Side-chain swaps in a minibinder against regulatory protein RecX

The starting design was a helical, 72-residue minibinder that laid its first and third helices against a largely helical surface of regulatory protein RecX from Hyphomicrobiales. All structures and outcomes described here are a model's predictions, plausible but untested by experiment.

Target sequence: MTTSSRAQRKARPVTLTWLQRAALHYLERYASSSENLRRVLARKVERRLRERDEPLGEDEQAAARALVDAVVELALAGGYVDDARYAQAKVASLRRKGGSRRAIAARLHARGLDRETIGRALREHETQEAHSADGAGCEPDAERVAARAYARRRRLGPFRPVGRAERRDRDVAAMVRAGFGYEVAREAIDGERVEESGSITGLSPFRPGR

Starting binder sequence: MARIRQQLRVAEELDDLLMRNPDIDQETFEREFDRVFAGNPEVRRRFTPPFRRIFSVLIRIRNRRRRRRRRR

Predicted structure:
Amino acid sequence: MTTSSRAQRKARPVTLTWLQRAALHYLERYASSSENLRRVLARKVERRLRERDEPLGEDEQAAARALVDAVVELALAGGYVDDARYAQAKVASLRRKGGSRRAIAARLHARGLDRETIGRALREHETQEAHSADGAGCEPDAERVAARAYARRRRLGPFRPVGRAERRDRDVAAMVRAGFGYEVAREAIDGERVEESGSITGLSPFRPGR
Amino acid sequence: MARIRQQLRVAEELDDLLMRNPDIDQETFEREFDRVFAGNPEVRRRFTPPFRRIFSVLIRIRNRRRRRRRRR
Repeated sequence: MTTSSRAQRKARPVTLTWLQRAALHYLERYASSSENLRRVLARKVERRLRERDEPLGEDEQAAARALVDAVVELALAGGYVDDARYAQAKVASLRRKGGSRRAIAARLHARGLDRETIGRALREHETQEAHSADGAGCEPDAERVAARAYARRRRLGPFRPVGRAERRDRDVAAMVRAGFGYEVAREAIDGERVEESGSITGLSPFRPGR
Repeated sequence: MARIRQQLRVAEELDDLLMRNPDIDQETFEREFDRVFAGNPEVRRRFTPPFRRIFSVLIRIRNRRRRRRRRR
């Protein structure tokens, strides 16, 4: 009975203060969704619960796990986590890499963002692209821009060095597998290789913060 | 920085309150919670909803544990 006192003194409790410090330390170093923060904190709690010589009762473990949700809510209230802003940044990044709407939504959903947050971020990005086009009736939409970026990155269609016509149907199928609709995929594969028009922006315009 | 330190201080006070009062009822907790925030209305407004939800969860878990012990 008395032999466990040293182990109990060394057992580190799961407290609100400890978890909040862990969350703030993580968020100082990483941009995060609320779900990703929750997963990080849950792993820390599970590790601490597992390290005990004498396991806590089931209700005490449930209380410890409930503190994870509490700390995530505190981070949201404090503005240290913002799922909408996180989603907006991720949509912009994934679109530049040629992500289709469907592929982006699946990827962000896997990271714990809900459908409404993902949908809003996609719509806002599409609205920004439409206004940036700067010309009435002359505006490729965000999905078509991403499809061309995808084809270029994967050397499909007009970006193939050889065998473009021979591989045309396979390239369209690859685009559809990547989540693009058939019409968008066909346009990207059958279109011309038009990259850039005589701009000196070939110099890197902004290198940090991507 | 001041906001981070204040948030940590509030968490410490709430941890201390729960440790000193393992059977604290909701009315007593809310009274002490309001006392901690009394001089900081902006902080109070921002953090009151999440803290009340946290306490509500912790009290339910504690009460379920007391019921289980009585059955056994």

Binder helix 1 ran past target L16, T17, Q20, R21, L24 and Y80. Helix 3 followed a target helix rich in alanine and leucine, from A77 back to the acidic D59 and E60. Each variant was built on the running best and compared with it. Residues belong to the binder unless labelled as target or RecX.

Variant 1. F47->Q + I54->W altered helix 3, where F47 had rested against target L74, A77 and G78, and I54 against target A70. The variant ranked worse and was set aside. It could not be placed reliably on RecX, so its contacts offer no explanation. A polar glutamine may suit this nonpolar surface poorly, or tryptophan may be too bulky.

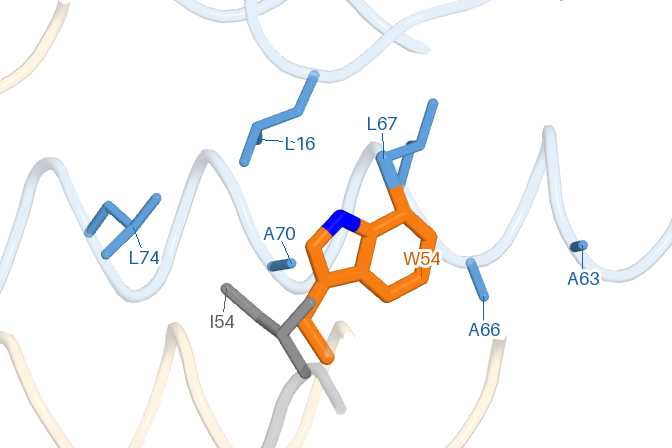
I54->W near target L16, A66, L67 and A70, with the old side chain in gray, the new one in orange and target residues in blue. Only one of the repeated predictions is pictured each time, with dashes for its possible hydrogen bonds; the text goes by what most predictions agree on, which may be fewer bonds.

Variant 2. A11->S added a hydroxyl to a helix 1 residue that touched target L16. Predicted affinity was essentially unchanged, and the starting design remained the running best. Serine kept that contact and formed hydrogen bonds to target Q20 and, through its backbone, target T17, while I54 reached target L16. The new bonds may only have repaid the cost of taking polar groups out of water.

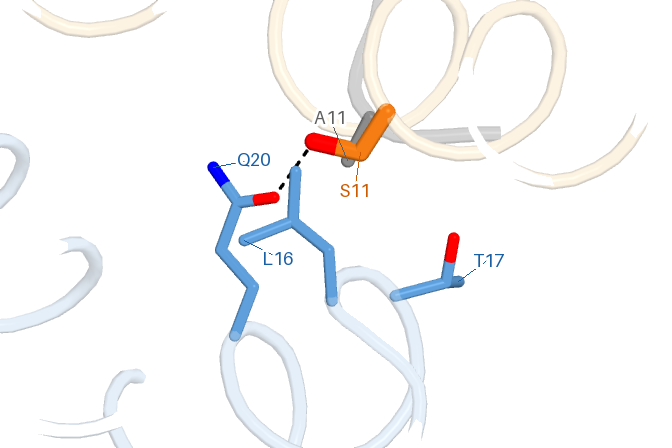
A11->S beside target L16, T17 and Q20.

Variant 3. L58->E + R65->L changed the later turns of helix 3. L58 had lain against target A63 and L67, while R65 had contacted target D59 and formed a salt bridge with target E60. The pair was predicted to weaken binding and was dropped. No dependable pose emerged, but placing a charge on a nonpolar patch and removing one from beside an acidic patch could each have been costly.

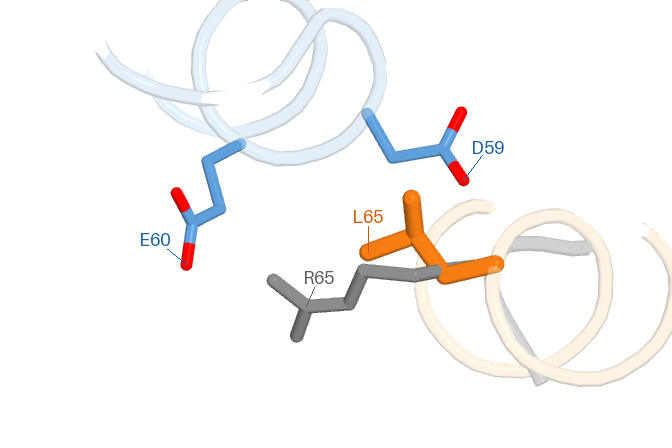
R65->L near target D59 and E60, with the variant superimposed on the earlier design's pose.

Variant 4. I54->L exchanged one isomer for another in the middle of helix 3, where isoleucine had touched only target A70. This variant was expected to be a stronger binder and became the running best. Leucine reached target L16, A66 and L67 as well as A70. In addition, V57 met target A66, and the A11 backbone bonded to target T17. Moving the branch point one carbon outward probably let the side chain fill the space between the two target helices.

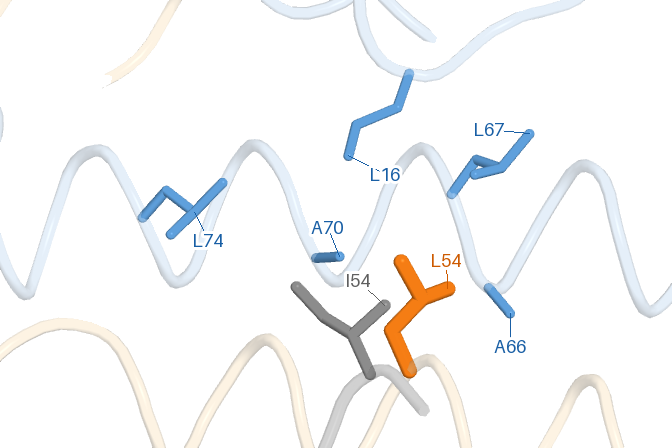
I54->L among target L16, A66, L67, A70 and L74.

Variant 5. F47->Y + P50->I replaced neighbours on one face of helix 3. F47 had covered target L74, A77 and G78, and P50 had adjoined target E73 and L74. Predicted affinity was higher, and both swaps were carried forward. Tyrosine retained target L74 and A77, while isoleucine added target A70 to the proline's partners. On helix 1, Q7 gained a hydrogen bond to target Q20, and L14 met target L16. Isoleucine may have supplied more nonpolar surface and a more regular helix, although neither swap was tested alone.

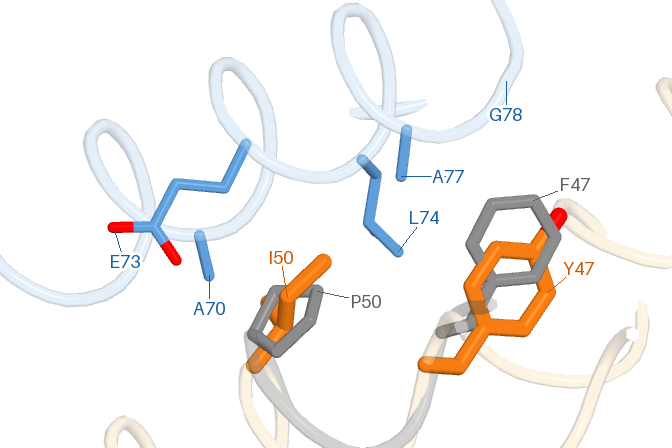
F47->Y + P50->I with target A70, E73, L74, A77 and G78.

Variant 6. R65->Y put an aromatic ring late in helix 3, where the arginine of the running best lay against target D59. The variant ranked worse and was not kept. Tyrosine only grazed that aspartate. A flexible, positive side chain probably suits the acidic surroundings better than a neutral one, which would also fit variant 3.

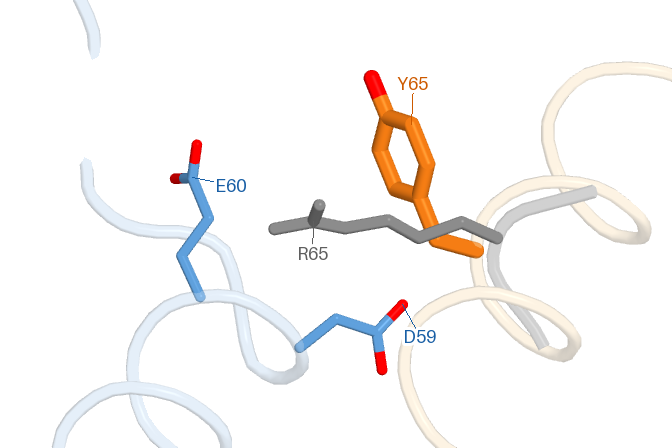
R65->Y beside target D59 and E60.

Variant 7. Q7->Y + D15->K changed two polar residues of helix 1. Q7 had bonded to target Q20 and touched target Y80. D15 had sat against target T15 and L16, with hydrogen bonds to the backbone of target L16 and T17 and to the latter's side chain. Predicted affinity was far lower, and the pair was discarded. The pose was too uncertain to assign contacts. Aspartate appears to cap the exposed backbone NH groups at the start of a target helix, which lysine cannot do, though the larger residue at position 7 may also have contributed.

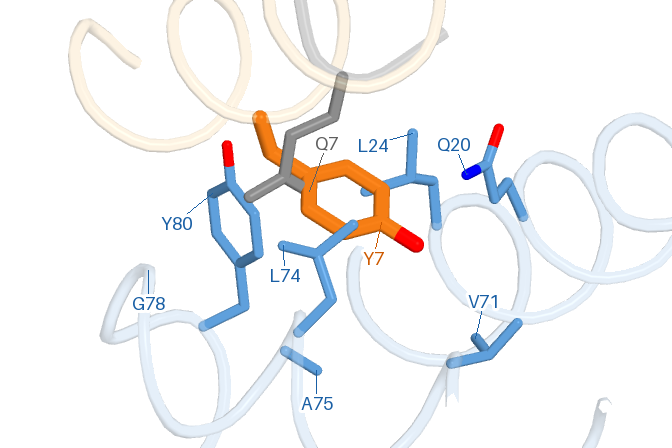
Q7->Y near target Q20, L24, L74 and Y80.

Variant 8. I4->R + L54->I combined a new charge on helix 1 with a return to the original residue at position 54. I4 had contacted target L24 and Y80, and L54 had spanned target L16, A66, L67 and A70. The variant was expected to be a much weaker binder, so the running best stood. Arginine kept the old partners and added a salt bridge to target E28, but I54 reached only target A70, and D15 lost touch with target T15. Given variant 4, poorer packing at position 54 probably explains part of the decline; the arginine's own effect is unknown.

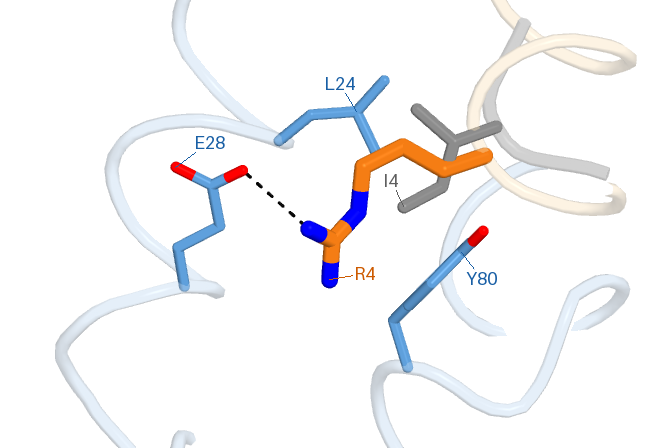
I4->R with target L24, E28 and Y80.

Variant 9. E12->Q + R46->I removed a charge from each contacting helix. E12 had touched target T17 and formed a salt bridge with target R21, while R46 had leaned on target A77 and bonded to its backbone. The variant ranked about level with the running best and was not adopted. Q12 kept only a backbone hydrogen bond to target T17, and I46 scarcely reached target A77. The lost interactions were probably worth little, as is common where water competes for polar groups.

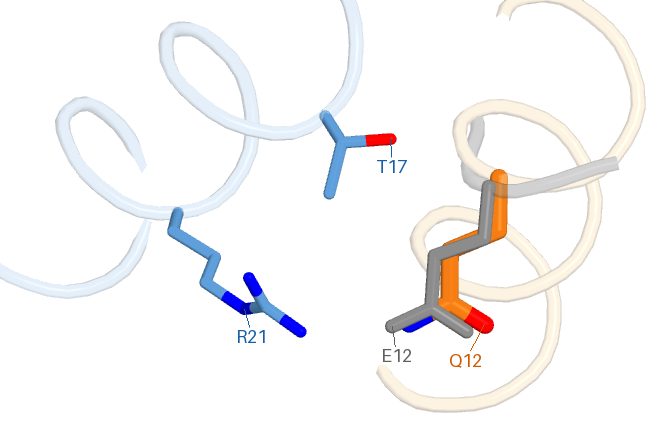
E12->Q beside target T17 and R21.

Variant 10. A11->S recurred, now in a design whose alanine touched target L16 and T17 and already made the backbone bond to the latter. Predicted binding hardly moved, and alanine stayed. Serine preserved those contacts and added a hydrogen bond to target Q20, which again seemed to bring no net benefit by itself.

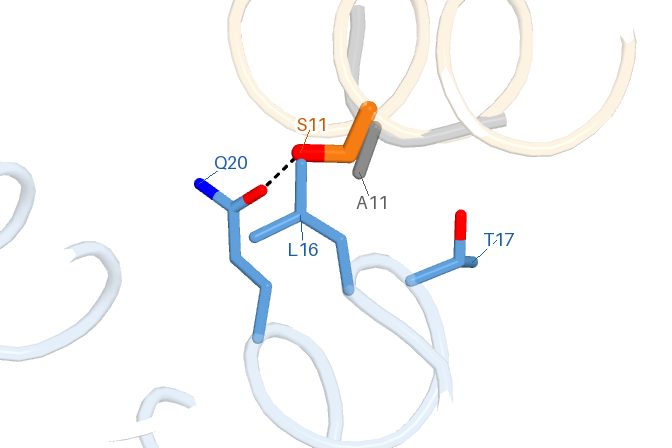
A11->S with target L16, T17 and Q20.

Variant 11. R3->L + I4->V altered the start of helix 1, where R3 had bonded to the backbone of target G78 and I4 had met target L24 and Y80. Predicted affinity was similar, and neither swap was retained. Both new side chains touched target Y80 alone, and D15 lost its contact with target T15. This end of the helix may be tolerant, or the leucine's new contact may have offset the losses.

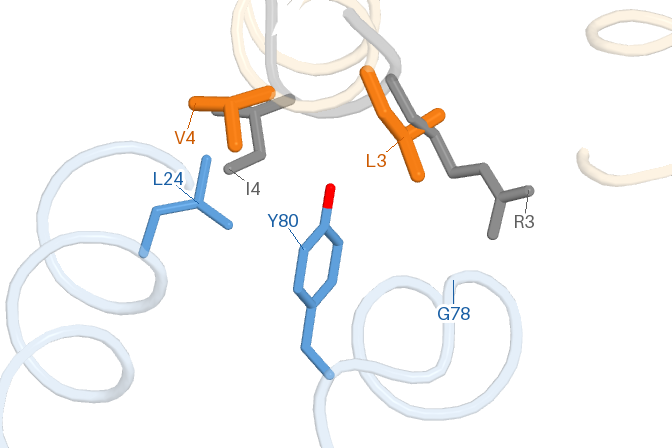
R3->L + I4->V near target L24, G78 and Y80.

Variant 12. E12->R reversed the charge of the helix 1 residue that touched target T17 and paired with target R21. The ranking stayed about the same, and glutamate was kept. Arginine preserved the backbone bond to target T17 but brought a positive charge close to target R21. Together with variant 9, this suggests that the salt bridge mattered little, since negative, neutral and positive side chains all fared alike.

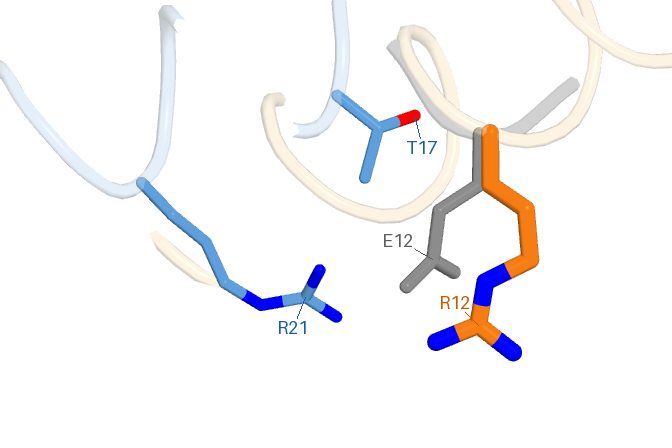
E12->R beside target T17 and R21.

Variant 13. A11->S + F51->L changed residues that approached target L16 from different helices. A11 had also touched target T17, and F51 target L74. The pair was predicted to strengthen binding and became the running best. Serine again bonded to target Q20, while leucine touched only target L74. F55 now met target L16, and Y47 reached target G78. Hydrogen bonds from I4 to target Y80 and from Q7 to target Q20 disappeared, as did the contact of L14 with target L16. Because serine alone was neutral in variant 10, the gain probably required leucine, alone or together with serine. Its smaller size may have let neighbouring side chains settle against RecX.

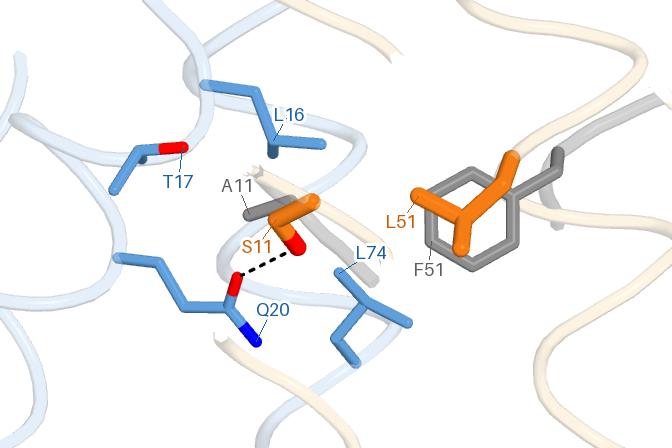
A11->S + F51->L with target L16, T17, Q20 and L74.

Variant 14. Q7->L + D15->E replaced a glutamine that now only brushed target Q20 and Y80, and lengthened the acidic residue bonded to target L16 and T17. The variant ranked far worse and was rejected. Leucine contacted target Q20, L24, L74, A75 and Y80, and glutamate kept the capping bonds, but the binder shifted. S11 lost its backbone bond to target T17, R46 its packing against target A77, and I50 its contact with target A70. The longer acid may have displaced the binder, although a role for leucine cannot be excluded.

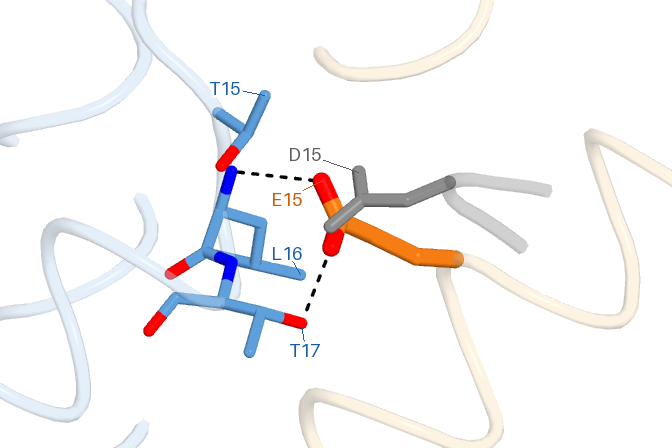
D15->E near target T15, L16 and T17.

Variant 15. D15->E + E27->A paired the same swap at the cap on target L16 and T17 with one in helix 2, where E27 had no persistent contact with RecX. Predicted affinity was much lower, and the running best was unchanged. A27 likewise made no lasting contact. E15 held the capping bonds, yet the pose moved again: S11 lost its bonds to target T17 and Q20, and Y47 left target G78. New contacts from R3 and Q7 apparently did not compensate. The repeated shift points to glutamate's extra methylene group, though an indirect effect of A27 remains possible.

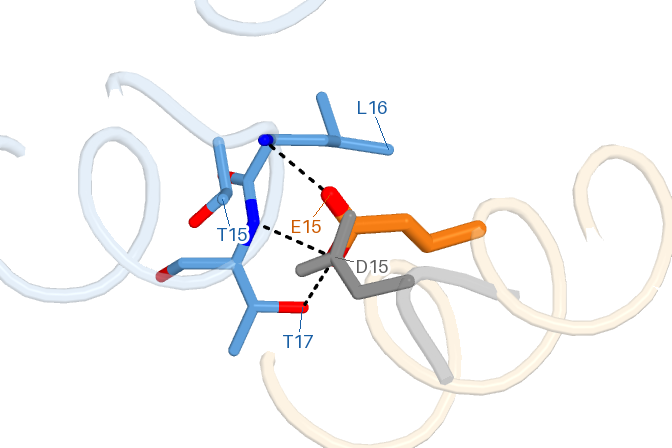
D15->E with target T15, L16 and T17.

Variant 16. D15->E + I50->M changed the aspartate beside target T15, L16 and T17 together with the helix 3 isoleucine covering target A70, E73 and L74. This variant was expected to be a far weaker binder and was not carried forward. Its placement was unreliable, leaving no contacts to interpret. D15->E was never tested alone, but its poor showing with three different partners makes it the likeliest common cause.

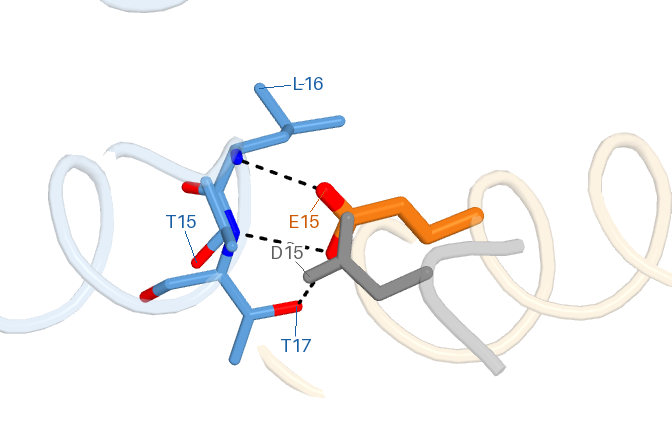
D15->E beside target T15, L16 and T17.

The best design overall was variant 13, which carried A11->S + F47->Y + P50->I + F51->L + I54->L. It ranked far better than the starting design, and its interface was predicted with confidence.

Final binder sequence: MARIRQQLRVSEELDDLLMRNPDIDQETFEREFDRVFAGNPEVRRRYTPILRRLFSVLIRIRNRRRRRRRRR

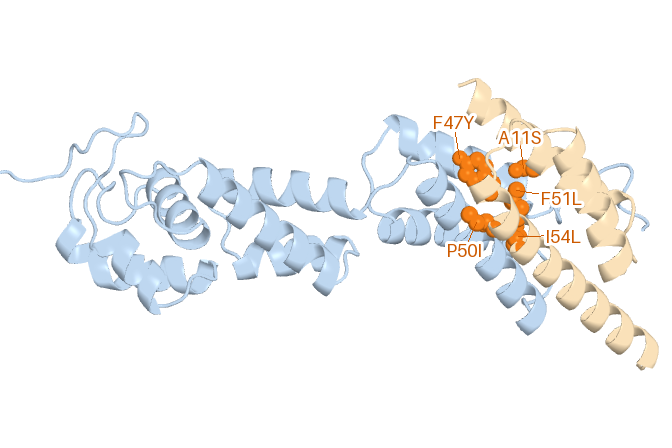
The whole final complex, with RecX in pale blue, the binder in pale orange and side chains that differ from the start as orange spheres.

Against this RecX surface, the predictions favor a precise polar anchor beside a closely fitted nonpolar strip. The anchor is aspartate at position 15, capping the backbone of target L16 and T17. The strip centres on leucine at position 54, which bridges target L16, A66, L67 and A70 and was the only swap to improve the ranking by itself. Around target L74, the favored residues are tyrosine at 47 with isoleucine at 50, and leucine at 51 in the company of serine at 11. Nonpolar I4, L8, F55, L58 and I61 complete the modelled packing, while arginines at 53, 64, 65 and 68 complement the acidic target residues E73, D59 and E60. Position 12 appears free to vary, as, less certainly, do positions 3 and 46. The predictions argue against replacing D15, even with glutamate, against isoleucine at 54 and against removing the charge at 65. On the weaker evidence of paired swaps, they also disfavor glutamine at 47, tryptophan at 54 and glutamate at 58.